Client: The target is biotin--[biotin carboxyl-carrier protein] ligase from Clavibacter.

Target sequence: MSVLCVPGRADLDPGWLPLVAGLALVATLRDVVPSPAEVTLKWPNDVHVDGRKVSGILGELVAPGRMLVGTGLNLTLEEAELPTPTSTSLRLAGVPDPDVDAILAAYLRAFRTRYLAWAAADGDARAAGLVDELTSTCATIGRDVRVELPGGGELLGRATGVDDDGRLTVESAGDRAVTSVAAGDVTHLRYQ

Starting minibinder: MEVFVVLVIALEDIPPEEVRRALSSMEGSRLRRIARRGRLERVIRFGGITAYLYRARRRRRRR

The two are predicted to dock like this:
């Protein structure tokens, strides 16, 4: 594999990079998981197959302009081994012997493509097409949600979209106020 | 269970020992556990991105 060296963009806010990883993994798994399963992103950093979590993604700043993005992927867990009733694995999703090397290569290519578009747009995620891709990929948008905030408390409302910084926009049912949420644990409330 | 961790660095390469230290500080017990107890299988560098592939198998909870 050829190594293409692209200079880092330490001048850019890396906050989009975990979302870029989520989009890259959804794109990768859509080529791996058999039809008709739906692969989606749950804001901010979970990847789901048919509404059950198969992957979690976390970002960590290690130095100015240097971020690590950690990705955990449930490969071969059986149902009795699942950490929660709301999780799954590639095996349970119809991929009993996942080709980890192929998945990794596709994931890294998909991430690099989106990263380069983001960097070429000087961090303008909308100009890079990432806001549109996140909007169409994210199962959270359009749903009634409960968001558990980091400082305590919660926000109830309808997830209406994402802003240019990748924050979830939530419209409160009571006063129709719109809040942009940078972080939180989201619960999708039942659609009906 | 097999879990893997893919690290994507948006900037120039950093020393592997700094990567391992940073992984150990990440929130989310799965990633920290994998960094400490998983096997580093591969390091891939391409385009200012460095990826570390870890694979781990979790013990079954049947006993």
């Amino acid at each position: 594999m050829s190594v293409l060296c692209v200079p880092g963009r330490a001048d850019l806010d890396p906050g989009w990079l975990p979302l870029v990883a989520g989009l890259a993994l959804v794109a990768t798994l859509r080529d791996v998981v058999p039809s008709p399963a739906e692969v989606t992103l749950k804001w901010p950093n979970d990847v789901h197959v048919d509404g059950r979590k198969v992957s979690g993604i976390l970002g960590e700043l290690v130095a100015p302009g240097r971020m690590l993005v950690g990705t955990g992927l449930n490969l071969t867990l059986e149902e009795a081994e699942l950490p929660t009733p709301t999780s799954t694995s590639l095996r349970l999703a119809g991929v009993p012997d996942p080709d980890v090397d192929a998945i990794l290569a596709a994931y890294l290519r998909a991430f690099r493509t989106r990263y380069l578009a983001w960097a070429a747009a000087d961090g303008d995620a909308r100009a890079a097409g990432l806001v549109d891709e996140l909007t169409s990929t994210c199962a959270t948008i359009g749903r009634d949600v409960r968001v558990e905030l980091p400082g305590g408390g919660e926000l109830l409302g309808r997830a209406t979209g994402v802003d240019d910084d990748g924050r979830l926009t939530v419209e409160s049912a009571g006063d129709r106020a719109v809040t942009s949420v940078a972080a939180g644990d989201v619960t999708h409330l039942r659609y009906q | 269970m097999e879990v893997f961790v893919v690290l994507v660095i948006a900037l120039e390469d950093i020393p592997p020992e700094e990567v391992r230290r940073a992984l150990s500080s990440m929130e989310g017990s799965r990633l920290r556990r994998i960094a400490r107890r998983g096997r580093l299988e591969r390091v891939i560098r391409f385009g200012g991105i460095t990826a570390y592939l870890y694979r781990a198998r979790r013990r079954r909870r049947r006993r």

Consultant: All structures here come from models, and their effects on binding are computed, not measured.

Client: Should I expect the binder mutations I14Y and I44T to boost binding?

Consultant: No, expect no real change. Y14 rests against target R66, as isoleucine does. The smaller, polar T44 loses hold of target L104 and L108, so those contacts seem dispensable here. The starting design remains the baseline.

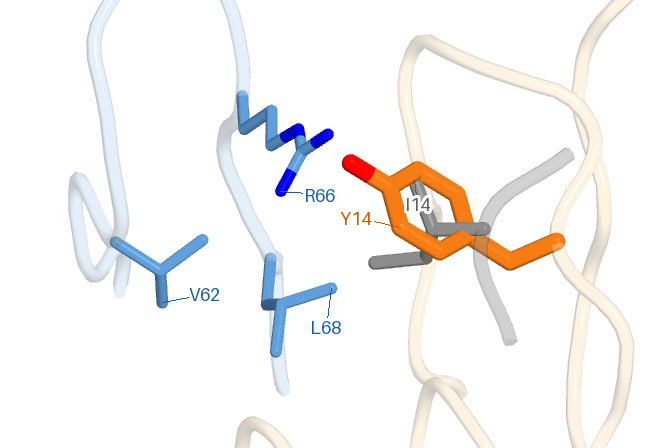
I14Y near target V62, R66 and L68, with the old side chain gray, the new one orange and target residues blue. In every panel, a dashed line is a polar contact in that particular model; the text counts only contacts that most of the models share.

Client: How's binding affected by I14E, A22M and G47I?

Consultant: Negatively, by prediction, and the variant has no reliable placement. In the baseline, I14 meets target R66, helix residue A22 meets target L68, and loop residue G47 grazes target V3 to V6 and R112. Added charge or bulk might disturb these spots, but the cause is unresolved.

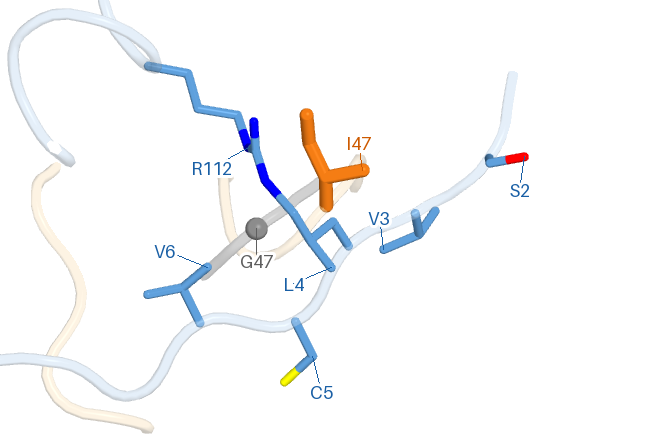
G47I, overlaid on the baseline pose, near target S2 to V6 and R112.

Client: Predict the direction in which F4Y, L11I and L53F shift affinity.

Consultant: Neither direction; affinity is likely unchanged. Y4 keeps target L73. I11 trades target G65 for L17 and M67, with a backbone hydrogen bond to M67, and F53 adds target V100 to L104. Losses elsewhere, including binder M26 against target L68, may offset these gains.

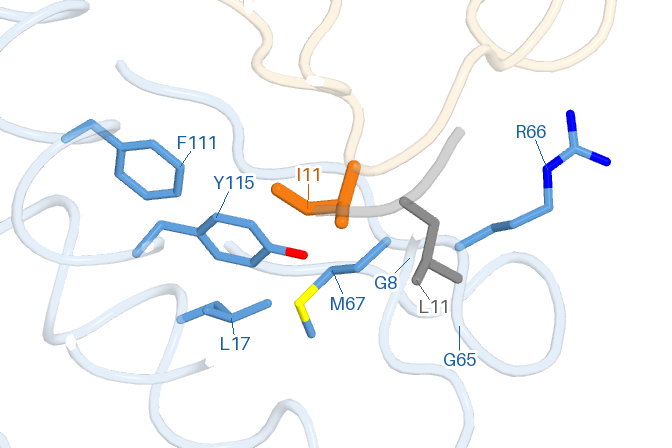
L11I among target residues including L17, G65 and M67.

Client: Rate L11A, R30Q and R45Y as positive, negative or null for affinity.

Consultant: Null, most likely. A11 leaves target G65 and only brushes target L4, Q30 lets go of target P83, and position 45 engages nothing consistently either way. The lost contacts apparently contribute little.

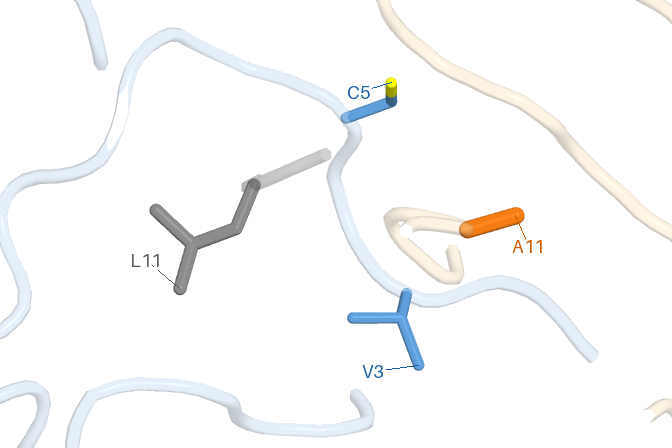
L11A near target V3 and C5, with the old binder overlaid on the new pose.

Client: Should I expect F4I, V5Y and I9L to boost binding?

Consultant: No, expect about the same. In the binder's first strand, I4 loses target L73. Y5 and L9, previously marginal positions, form backbone hydrogen bonds to target L73 and V69; Y5 also meets target L75 and V100, and L9 meets F111. The contacts don't explain why this brings no gain.

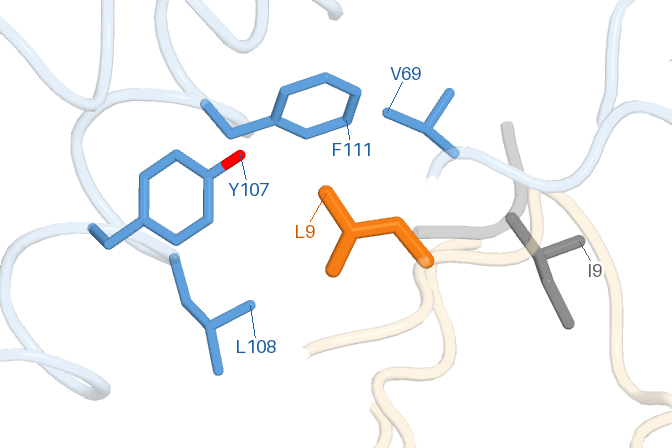
I9L beside target V69, Y107, L108 and F111, with the old binder overlaid.

Client: How's binding affected by R45M and A51L?

Consultant: It's predicted to weaken, with no trustworthy pose to inspect. In the baseline, R45 has no lasting partner, while A51, in the third strand, sits against target L108. Leucine may be too large there, though neither mutation is tested alone.

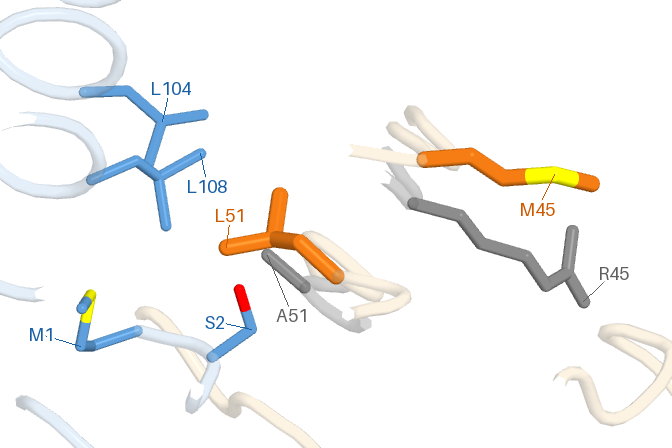
A51L and R45M with target M1, S2, L104 and L108.

Client: Which way do E27A, F46V and I49M shift affinity?

Consultant: Neither way, most likely. A27 gives up a glancing contact with target L58. V46 keeps target L108 and R109 but loses R112, while the flexible M49 adds target L108 to F111 and R112. That hydrophobic helix surface stays covered, which may explain the tolerance.

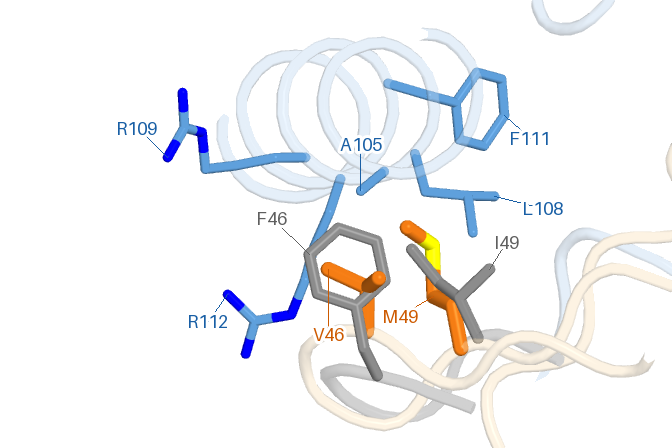
F46V and I49M near target L108, R109, F111 and R112, with the old binder overlaid.

Client: Rate E2D and V3K for affinity.

Consultant: Strongly positive, most likely. Both positions in the binder's N-terminal loop previously only skim the target. Now D2 hydrogen-bonds to target T76 through backbone, and K3 pairs its backbone with target L75 and T76. Lysine's long chain lies along target L77 and E81, and its positive tip forms a salt bridge with E81. Binder M1 also gains target T76 and D97. Anchoring this end plausibly explains the gain, though the mutations share the credit. This variant becomes the baseline.

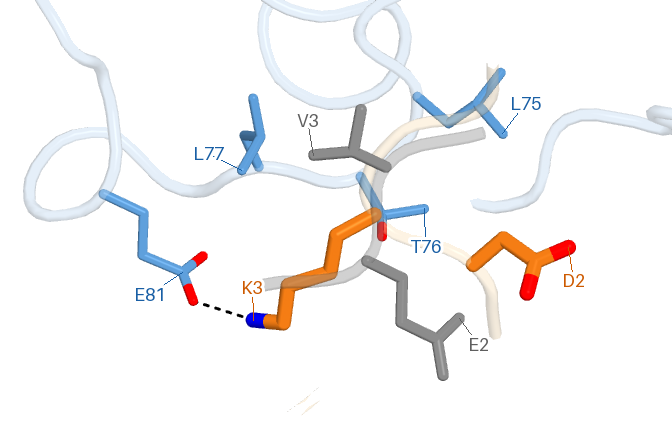
V3K and E2D beside target L75, T76, L77 and E81, with the old binder overlaid.

Client: Should I expect K3H and A22K to boost binding?

Consultant: No, expect a steep decline. H3 keeps the backbone bonds and target L77, but histidine, shorter and mostly neutral, loses E81. K22 moves from target E60 to the hydrophobic V62 and L68, and binder M26 loses target L68 and G70. Either the missing salt bridge or the disturbed packing could be responsible.

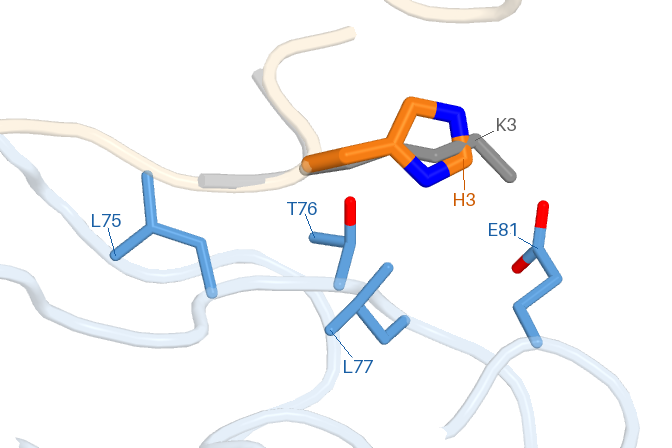
K3H beside target L75, T76, L77 and E81.

Client: How's binding affected by V6F, I44D and F46L?

Consultant: Very negatively, by prediction. F6 spreads over target G70, T71 and G72, where valine makes little contact. However, D44 puts a charge against the greasy target L108, and L46 keeps target R112 while losing L108 and R109. I suspect these second-strand changes.

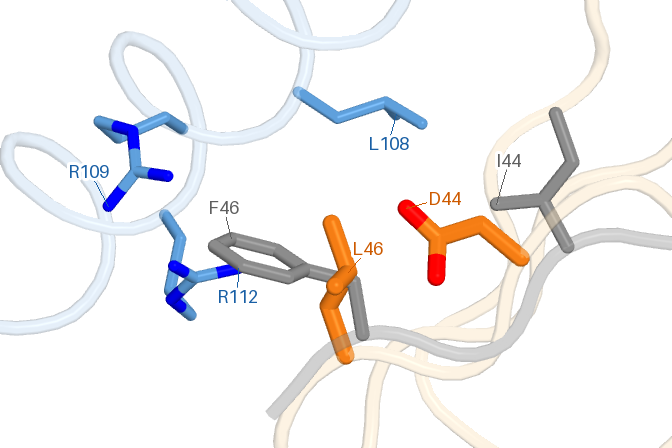
F46L and I44D near target L108, R109 and R112.

Client: Predict the shift in affinity from F4R and R62M.

Consultant: Downward; affinity likely drops. In this baseline, F4 covers target G72, L73 and N74. R4 hydrogen-bonds to N74 but abandons the other two. Binder position 62 stays uninvolved, so the lost hydrophobic cover is the likelier cause.

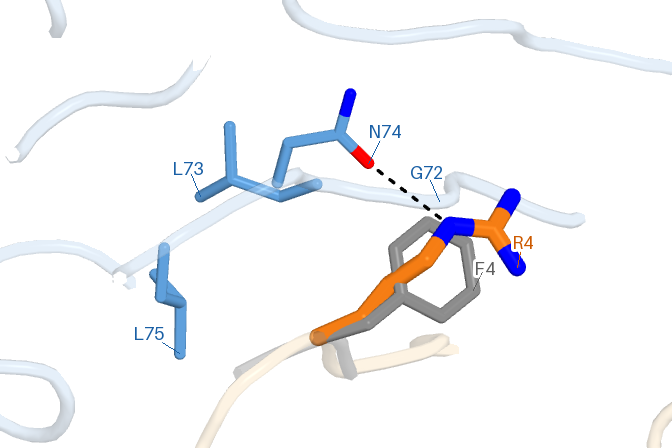
F4R beside target G72, L73, N74 and L75.

Client: Are L7I and F46L positive, negative or null?

Consultant: Negative, most likely. I7 keeps its backbone bond to target T71 and its contacts with L104 and Y107, but loses L108. L46 holds target L108 and R112, gaining a backbone hydrogen bond to R112 but dropping R109. Either could account for the decline.

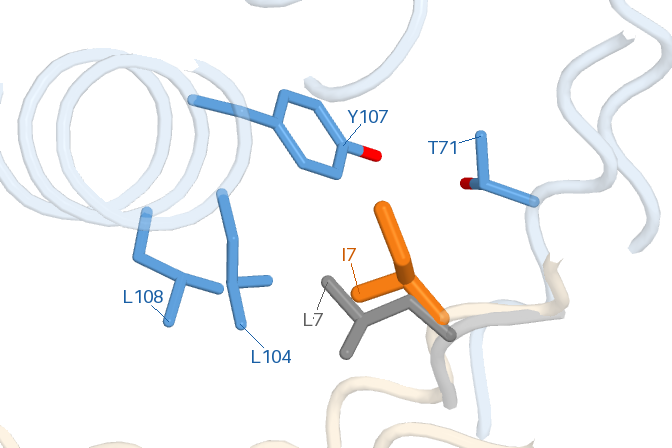
L7I with target T71, L104, Y107 and L108.

Client: Should I expect D2F, F4L and V8I to boost binding?

Consultant: No, expect a decline. F2 retains the bond to target T76 and adds L75 and V100, L4 keeps target L73 and N74 but loses G72, and I8 meets target L68 as valine does. The contacts offer no clear explanation.

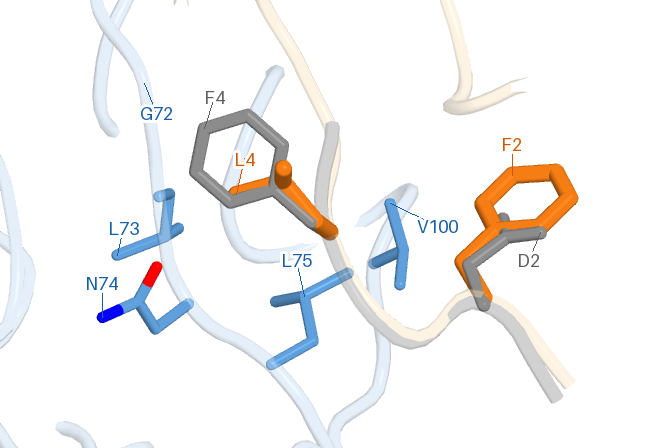
F4L and D2F near target G72 to L75 and V100.

Client: How's binding affected by D2P, I9L and I44D?

Consultant: It's predicted to fall sharply. P2 keeps the bond to target T76 and adds L75. L9 preserves backbone pairing with target V69 and contact with Y107 and F111, but both L9 and D44 lose L108. I9L and I44T each appear in neutral variants, so aspartate's charge is a suspect, as is removing D2.

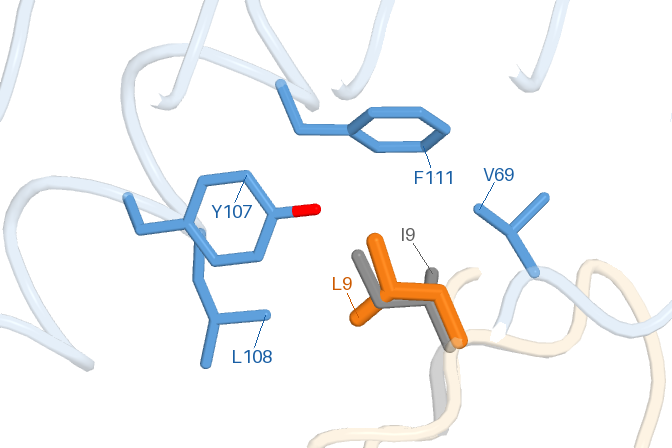
I9L beside target V69, Y107, L108 and F111.

Client: In which direction do V6F, L7I and G38S shift affinity?

Consultant: Upward; affinity likely rises. F6 lies across target G70 and T71, where glycine's lack of a side chain may leave room for a ring. I7 keeps target T71, L104 and Y107 but loses L108, and position 38 stays out of contact. Binder I14 gains target V62 and R66, and binder V19 gains target L68, while binder E12 loses its salt bridge to target R66. No mutation earns sole credit, but the earlier declines with V6F and L7I now point toward their shared companion, F46L. This is the new baseline.

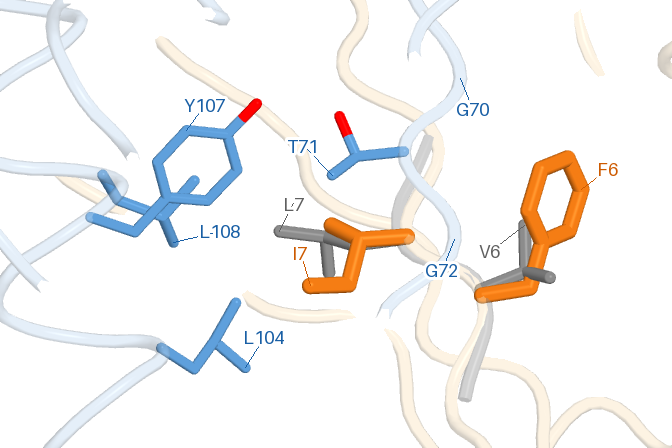
L7I and V6F near target G70 to G72, L104, Y107 and L108.

Client: Rate P16A, M26F and F46L for affinity.

Consultant: Strongly negative, most likely. Position 16 has no partner either way, and F26 loses methionine's faint contact with target E60 to V62. L46 keeps target L108 and R109 but loses R112, and binder I14 slips off target V62 and L68. Every F46L variant declines, yet the F46V variant holds level on the starting design, so ring loss alone is an uncertain explanation.

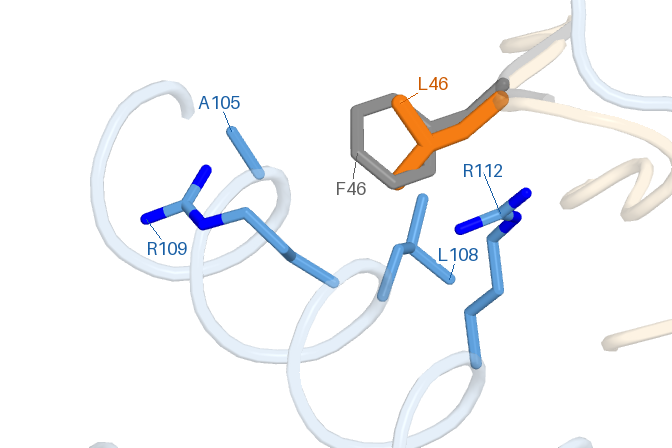
F46L near target A105, L108, R109 and R112.

Client: Which design is best overall?

Consultant: The one carrying E2D, V3K, V6F, L7I and G38S. It is predicted to bind far better than the start, with a confidently modelled interface.

Its sequence: MDKFVFIVIALEDIPPEEVRRALSSMEGSRLRRIARRSRLERVIRFGGITAYLYRARRRRRRR

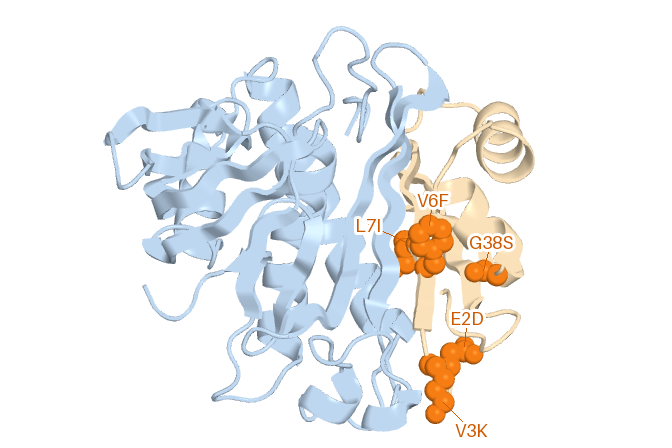
The final complex, with the target pale blue, the binder pale orange and side chains that differ from the start as orange spheres.

Client: What does this target want from a binder?

Consultant: The predictions favor a strand that pairs with the target's backbone, joining binder positions 5, 7 and 9 to target L73, T71 and V69. They favor anchoring its start at target T76 and E81 with D2 and a long, positive side chain at 3, and placing aromatic rings at 4 and 6 over target G70 to N74.

Hydrophobic side chains at binder 7, 9, 44, 46, 49, 51 and 53 cover the target helix from L104 to R112, with phenylalanine the safest choice at 46 and alanine at 51. Binder I14, V19, L23 and L31 shield target L68, while binder D13 and R42 form salt bridges with target R66 and D101.

The predictions disfavor aspartate at binder 44, leucine at 46, larger residues at 22, and replacing D2 or K3, although each warning comes from variants with several mutations.